# Fitting a minibinder to a Gimesia response regulator

The surface this binder covers, on a response regulator transcription factor from Gimesia, consists of two helices and their neighboring loops. It is largely nonpolar, with charged and polar groups around the edges. The effects described here come from structure prediction rather than measurement, and real binding may differ.

Target sequence: MFKTMTELRFCKADFRSSIDASLCRISDSIATATGYSPIRPRVLVVEFRDEVYAGLKVVLEEHDCRVIRAEVGAAVAGSIAQFSPDLVLVNESMPDESGWLVACKLQVTCLRLPVWLYAVQCPQPTTAWKEFSSVDRVIEYGGVLLRLVQHVRQDLVKWLATVRILRADQ

Starting binder sequence: DDDDDDDEERYEFIKEKLDRILKVLEEMEGTFDTSALEDFLKFIYEYAKFAFRALKNLDDDFKEELKKLFKDLIKLLKKLLFKRN

Co-folded model of the target and the binder:
Amino acid sequence: MFKTMTELRFCKADFRSSIDASLCRISDSIATATGYSPIRPRVLVVEFRDEVYAGLKVVLEEHDCRVIRAEVGAAVAGSIAQFSPDLVLVNESMPDESGWLVACKLQVTCLRLPVWLYAVQCPQPTTAWKEFSSVDRVIEYGGVLLRLVQHVRQDLVKWLATVRILRADQ
Amino acid sequence: DDDDDDDEERYEFIKEKLDRILKVLEEMEGTFDTSALEDFLKFIYEYAKFAFRALKNLDDDFKEELKKLFKDLIKLLKKLLFKRN
């Protein structure tokens, strides 16, 4: 079942940057649909490795996010339908399909859902992959879980600060 | 009833993405190696297969335009592969 893009159209004219546009769309979409701002951001983590998921869950929950998991790329569409996440974190190296392809599919089916991708090493040419996938962030972590968690924490703090500012203005 | 309108919006999104990446690839002279170009080409084939399944109800004229854009991109990538070798 496709979601209509019409309900989100009224936000398009106000946005000038990708960061501002993404955060405004999330805030405006939720506020319009429910009549109030979200309390705890929902984050979908597309990750098949238990240790990596556990590490990401800890940092996300430390910042008051609700965390859900898709263990394979094929489960992502169902997870989005059930949980309506505010953010997707996707492993580049999923067992059934590339996280780049997952991100590209999401950008077609859920045009305004921010996606962060993490990879052991970004494929070359990195600019072409980023431009085509339109992911909001790419995190290169060298296969070191602590590095991945620290990168996510840094980006999460910035993202949540912007989300909280949008809620305060409403 | 709204499914056809959604497909046209998705078509326009994919078209804009293809137009933009064609420009980016033309500007990225000398930054590719053979393995990276081959990997990106394989990814584009998989994305094309997804796009036509996702847009199966799209009007035939839009489908033909989309086919042309994917063919142009694949042709450029193959040209870059040949030029590097």
């Amino acid at each position: 079942m496709f979601k209509t893009m019409t309900e989100l159209r009224f936000c398009k004219a106000d946005f000038r940057s990708s960061i501002d546009a993404s955060l405004c769309r999330i805030s405006d979409s939720i506020a319009t649909a429910t009549g109030y701002s979200p309390i705890r951001p929902r984050v979908l983590v597309v990750e098949f490795r238990d240790e990596v998921y556990a590490g990401l869950k800890v940092v996300l929950e430390e910042h008051d996010c609700r965390v859900i998991r898709a263990e394979v790329g094929a489960a992502v569409a169902g997870s989005i339908a059930q949980f309506s996440p505010d953010l997707v974190l996707v492993n580049e190296s999923m067992p059934d399909e590339s996280g780049w392809l997952v991100a590209c599919k999401l950008q077609v089916t859920c045009l305004r859902l921010p996606v962060w991708l993490y990879a052991v090493q970004c494929p070359q040419p990195t600019t072409a992959w980023k431009e085509f996938s339109s992911v909001d962030r790419v995190i290169e972590y060298g296969g070191v879980l602590l590095r991945l968690v620290q990168h996510v924490r840094q980006d999460l703090v910035k993202w949540l600060a912007t989300v909280r500012i949008l809620r305060a203005d409403q | 009833d709204d499914d056809d309108d959604d497909d046209e919006e998705r078509y326009e999104f994919i078209k804009e993405k293809l137009d933009r990446i064609l420009k980016v690839l033309e500007e990225m002279e000398g930054t590719f190696d053979t393995s990276a170009l081959e990997d990106f080409l394989k990814f584009i084939y998989e994305y094309a297969k997804f796009a036509f399944r996702a847009l199966k109800n799209l009007d035939d004229d839009f489908k033909e335009e989309l086919k042309k854009l994917f063919k142009d991109l694949i042709k450029l990538l193959k040209k870059l592969l040949f030029k590097r070798n």

One target helix presents Trp100, Leu101, Cys104 and Val108; the other presents Ala128, Trp129, Glu131 and Phe132. The 85-residue binder meets them with its own helices 1 and 2. Residues numbered 100 or above belong to the target, and lower numbers to the binder unless stated otherwise. Each step mutates the running best, initially the starting design, and is compared with it.

## Around Phe132 and Val108

The first step, Phe32Lys with Ile44Lys, is strongly disfavored by the calculation. Loop residue Phe32 lies against Pro125, and Ile44 on helix 2 against Phe132. Putting charges at these nonpolar contacts is plausibly costly, though the variant has no reliable placement to inspect.

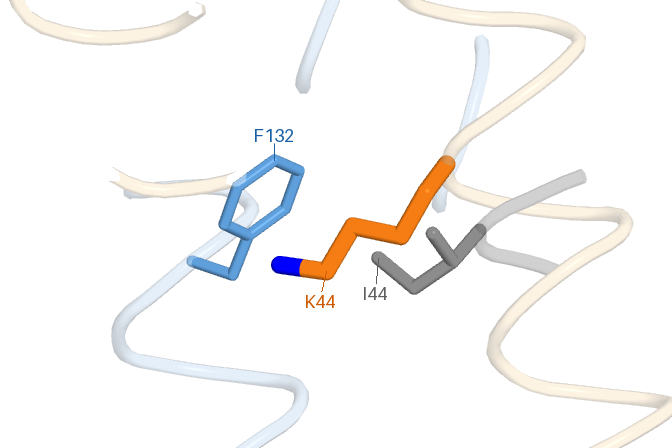
Ile44Lys beside target Phe132, with the old side chain gray, the new one orange and target residues blue. These views use one predicted model apiece and draw its polar contacts as dashes; only those that persist from model to model count as bonds in the text.

Glu9Asp, Arg10Asn, Phe40Val and Ile44Phe together underperform badly in silico. Originally Glu9 touches Leu111, Arg10 hydrogen-bonds to the Val108 backbone, Phe40 spans Ala128, Trp129 and Phe132, and Ile44 meets Phe132. Three side chains shorten while one grows, and the uncertain complex singles out none.

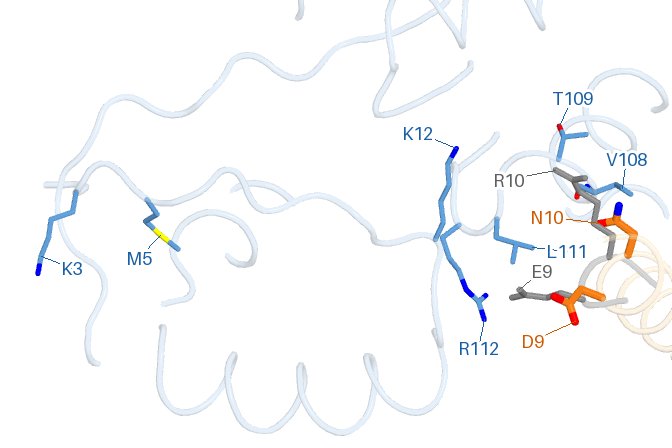
Arg10Asn and Glu9Asp with target Val108, Thr109, Leu111 and Arg112.

Asp6Tyr is predicted to be tolerated, with essentially no change. This helix 1 position goes from no steady contact to a hydrogen bond with the Thr109 backbone. An extra bond at the rim need not bring a gain, and the mutation is not kept.

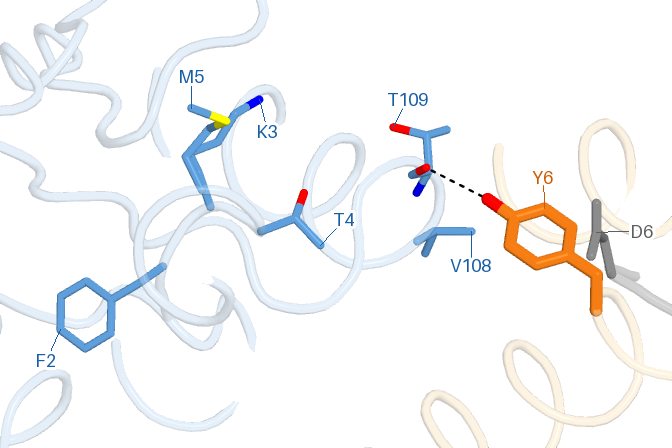
Asp6Tyr with target Val108 and Thr109.

With Asp6Lys and Arg10Phe, predicted binding is much weaker. Asp6 has no steady contact to lose, whereas phenylalanine cannot supply Arg10's side-chain hydrogen bond to Val108. That is a possible cause, but the binder's position is unresolved.

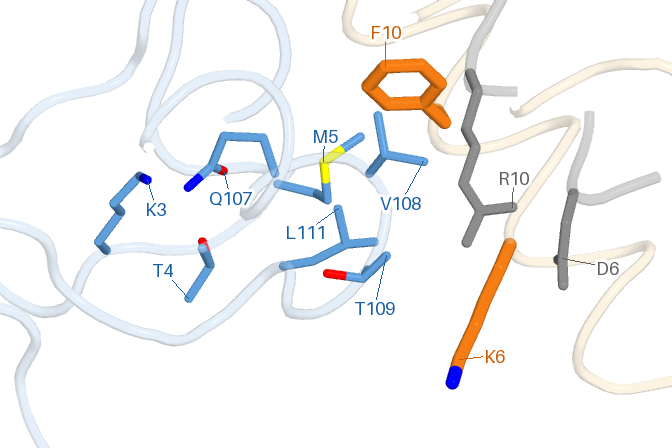
Arg10Phe and Asp6Lys with target Gln107, Val108, Thr109 and Leu111.

Asp3Leu, Phe32Tyr, Glu46Leu and Phe50Tyr underperform in silico. Asp3 has no regular partner and Glu46 only grazes Leu101. The tyrosines add hydroxyls to rings that met Pro125 (Phe32) and Lys105 and Val108 (Phe50). Without a dependable model of the complex, the loss remains unexplained.

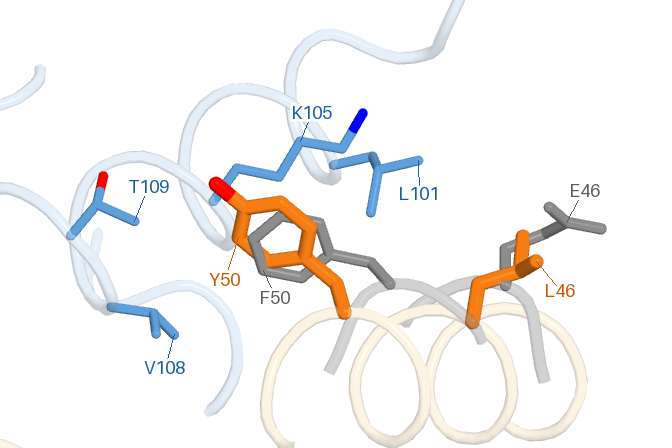
Phe50Tyr and Glu46Leu with target Leu101, Lys105, Val108 and Thr109.

## The Glu131–Phe132 edge

Lys17Asp with Val24Phe, both on helix 1, is predicted to be very damaging and yields no trustworthy placement. Lys17 lies along Phe132 and hydrogen-bonds to its backbone, while Val24 touches Glu131. Aspartate lacks lysine's reach and donor group, and the new ring may crowd its neighbors.

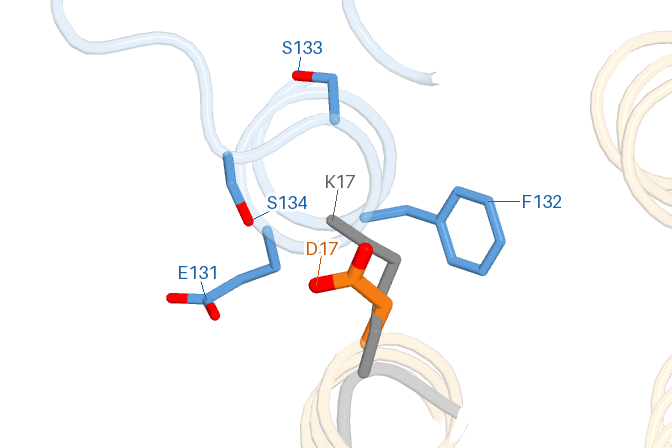
Lys17Asp, laid onto the earlier pose, with target Glu131, Phe132 and Ser134.

Lys17Tyr alone is disfavored by the calculation, and the binding mode again becomes uncertain. This isolates position 17: a rigid ring apparently cannot replace a flexible chain that covers Phe132 and delivers an amine to its backbone.

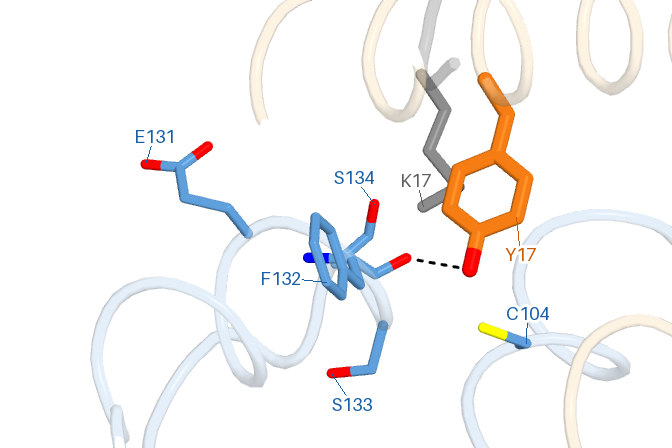
Lys17Tyr with target Cys104, Phe132 and Ser134.

## The Leu101–Val108 face

Arg10Val, Ile14Met, Tyr47Lys and Phe50Gln give far weaker predicted binding. All four original residues touch Val108, and Tyr47 also covers Leu101, Cys104 and Phe132. Trading two rings for polar chains probably suits this greasy face poorly, although no convincing complex emerges.

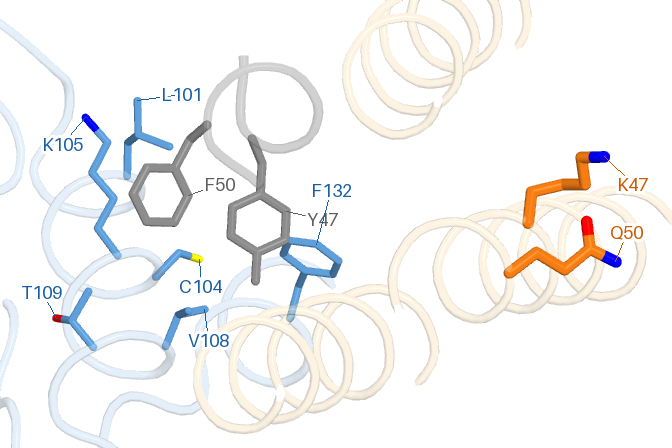
Tyr47Lys and Phe50Gln, laid onto the earlier pose, with target Leu101, Cys104, Lys105 and Val108.

Tyr47Phe outperforms the running best in silico and replaces it. The ring keeps Cys104, Val108 and Phe132 but leaves Leu101, which Glu46 now contacts. Asp39 gains Trp129, and Ala36 loses Gln124. The hydroxyl had no identified hydrogen bond to the target, so removing it may spare the cost of burying a polar group.

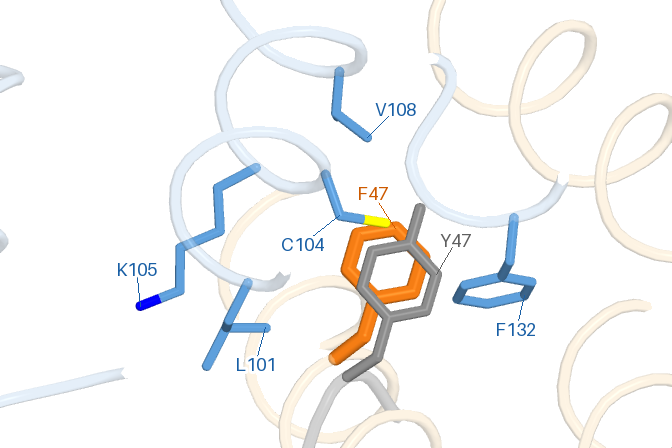
Tyr47Phe with target Leu101, Cys104, Val108 and Phe132.

## Along the Ala128–Phe132 helix

Lys17Met with Phe40Glu underperforms sharply in silico, leaving the placement in doubt. Methionine lacks the amine that lets Lys17 bond to Ser134 and the Phe132 backbone. Glutamate brings charge to where Phe40 met Ala128, Trp129 and Phe132. Either could be responsible.

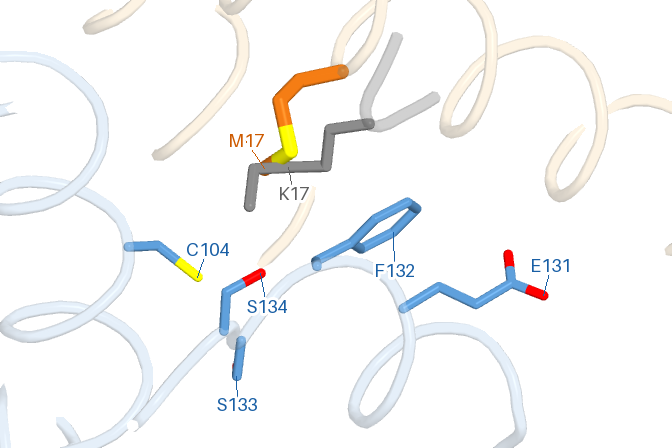
Lys17Met with target Glu131, Phe132 and Ser134.

Leu18Val with Arg20Met is predicted to be tolerated, though without gain, and is set aside. The shorter Val18 only brushes Phe132, and Phe40 loses that contact. Met20 rests against Glu131 in place of Arg20's salt bridge, suggesting that this charge pair is dispensable here.

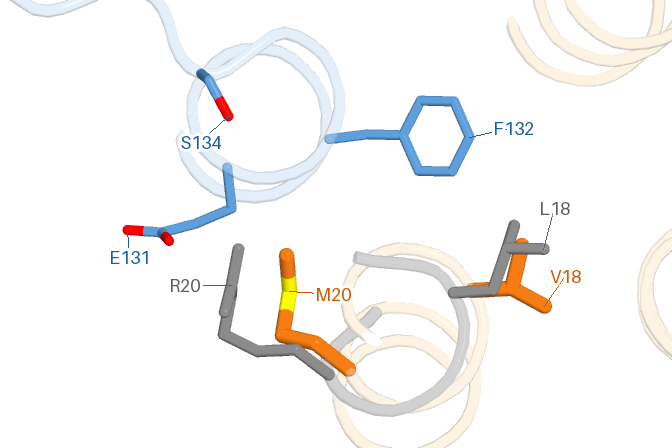
Arg20Met and Leu18Val with target Glu131, Phe132 and Ser134.

Thr31Lys with Phe40Leu is predicted to be advantageous and becomes the running best. Lys31, on helix 1, reaches Pro125, which threonine scarcely met. Leu40 keeps Trp129 and Phe132 but releases Ala128. The binder shifts: Val24 and Phe32 gain Phe132, while Leu18 loses it, Ile21 loses Ala128 and Arg10 loses its backbone bond. The smaller leucine may allow this repacking, but the credit belongs to the pair.

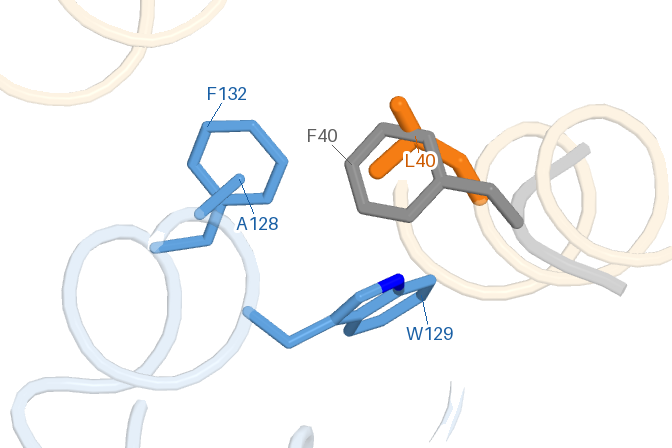
Phe40Leu with target Ala128, Trp129 and Phe132.

Predicted binding is weaker with Val24Tyr and Leu40Phe. Both larger side chains touch Ala128, and position 24 gives up Phe132. As the binder moves, Arg10's bond returns and Phe43 gains Phe132, but Phe13 loses Val108, Arg20 loses packing against Glu131 and Met28 loses Pro125. Added bulk may disturb the fit.

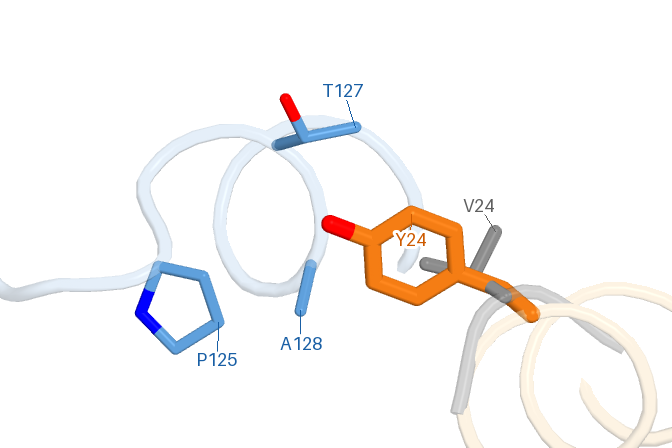
Val24Tyr, with the old binder laid onto the new pose, beside target Pro125, Thr127 and Ala128.

## The rim and the nonpolar center

The calculation heavily disfavors Glu9Phe, Arg20Tyr, Ala36Met and Phe50Glu. Glu9 now has no steady partner, Arg20 pairs with Glu131, and Ala36 skims Gln124 and Trp129. Replacing Phe50 puts a charge near Val108, plausibly a poor trade even beside Lys105. No reliable pose is available to separate these effects.

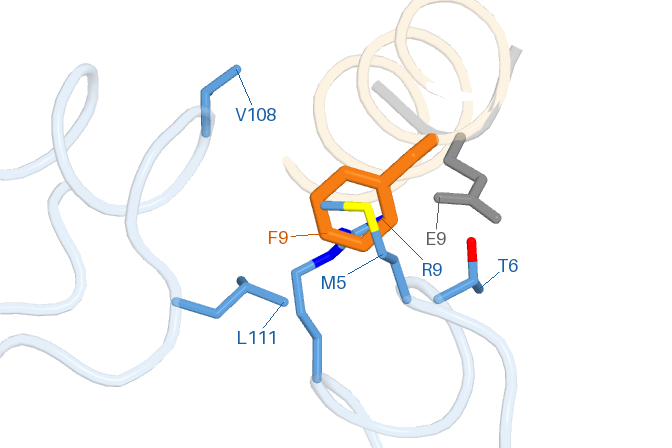
Glu9Phe, laid onto the earlier pose, with target Val108 and Leu111.

Phe47Leu with Phe50Val is predicted to be highly damaging. Val50 still meets Lys105 and Val108, but Leu47 retains only Cys104, losing Leu101 and Val108. Glu9 gains a salt bridge to Arg112, and Arg10 bonds to the Val108 and Thr109 backbones. These polar gains evidently fail to offset the lost aromatic coverage.

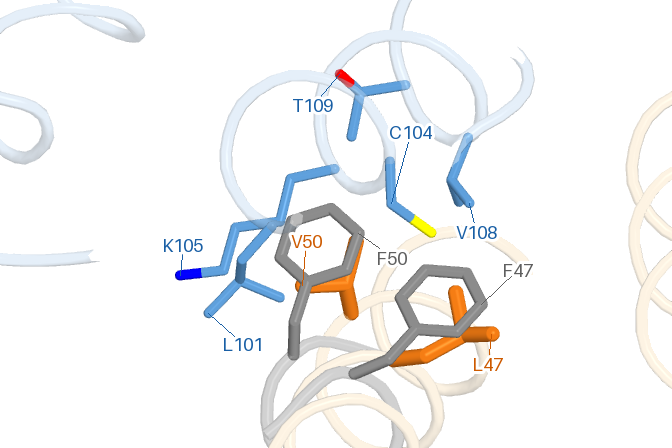
Phe50Val and Phe47Leu with target Leu101, Cys104, Lys105 and Val108.

Ile21Leu, on helix 1, markedly underperforms in silico. Both isomers touch Phe132, but their neighbors rearrange: Val24, Phe32 and Leu40 lose that ring while Leu18 and Phe43 gain it, and Arg10's backbone bond returns. Moving one branch point seems enough to undo the packing established with Thr31Lys and Phe40Leu.

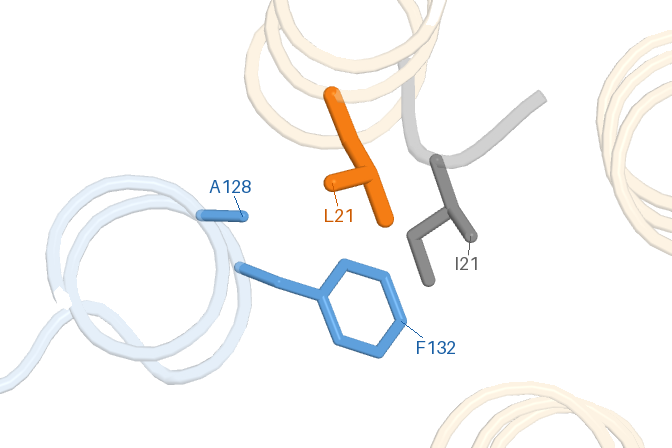
Ile21Leu with target Ala128 and Phe132.

Asp7Asn, Glu12Lys, Phe13Ile and Ala36Ser are favored by the calculation and carried forward. Positions 7 and 12 have no steady target contact before or after. Ile13 keeps Gln107 and Val108 and adds Leu111. Ser36 turns a glancing contact into hydrogen bonds with Trp129 and the Gln124 backbone, and Lys17 gains one to Gln107. These additions could explain the gain, though no mutation is isolated.

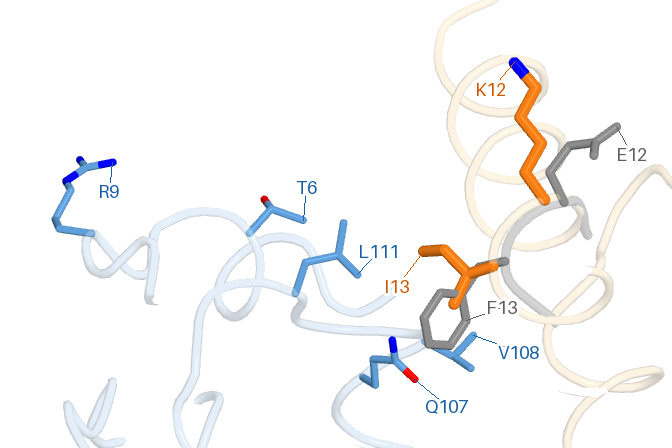
Phe13Ile and Glu12Lys with target Gln107, Val108 and Leu111.

Leu40Ala, Phe43Leu, Glu46Asn and Phe50Val make predicted binding much weaker. The first three positions keep their partners, but Val50 loses Val108 and Thr109, and Ile13 also loses Val108. Val24 trades Phe132 for Ala128 and Glu131, while Leu25 gains Phe132. Smaller side chains probably fill the interface less completely even where contacts persist.

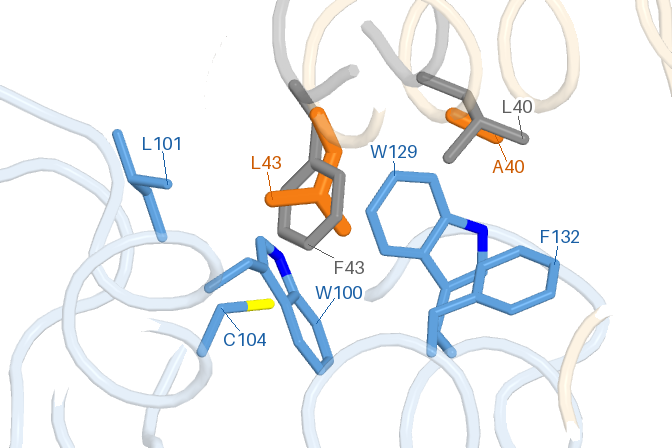
Phe43Leu and Leu40Ala with target Trp100, Leu101, Cys104, Trp129 and Phe132.

## What the target wants

The best design overall carries Asp7Asn, Glu12Lys, Phe13Ile, Thr31Lys, Ala36Ser, Phe40Leu and Tyr47Phe. It far outperforms the start in silico, with a confidently predicted interface.

Final sequence: DDDDDDNEERYKIIKEKLDRILKVLEEMEGKFDTSSLEDLLKFIYEFAKFAFRALKNLDDDFKEELKKLFKDLIKLLKKLLFKRN

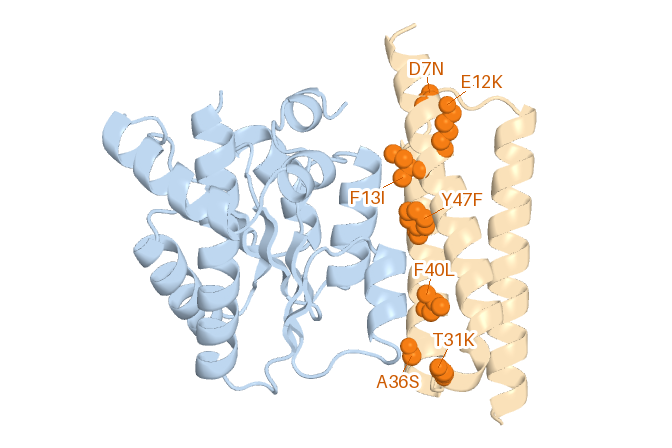
The final complex, target pale blue and binder pale orange, with side chains that differ from the start as orange spheres.

The predictions favor broad phenylalanine rings at binder positions 43, 47 and 50, covering the target helix from Trp100 to Thr109, with Ile13 and Ile14 against Val108. Around Phe132 they favor closely fitted nonpolar side chains: Ile21, Val24, Phe32 and Leu40. At the edges, they favor a long hydrogen-bond donor, Lys17, and a small polar residue, Ser36. Single mutations support Lys17, Ile21 and Phe47; the other preferences rest on contacts and combined changes.

The calculations argue against putting charge on the nonpolar center, shrinking its aromatic cover or adding bulk at positions 24 and 40 together. Extra polar contacts at the rim are not predicted to compensate for poorer packing.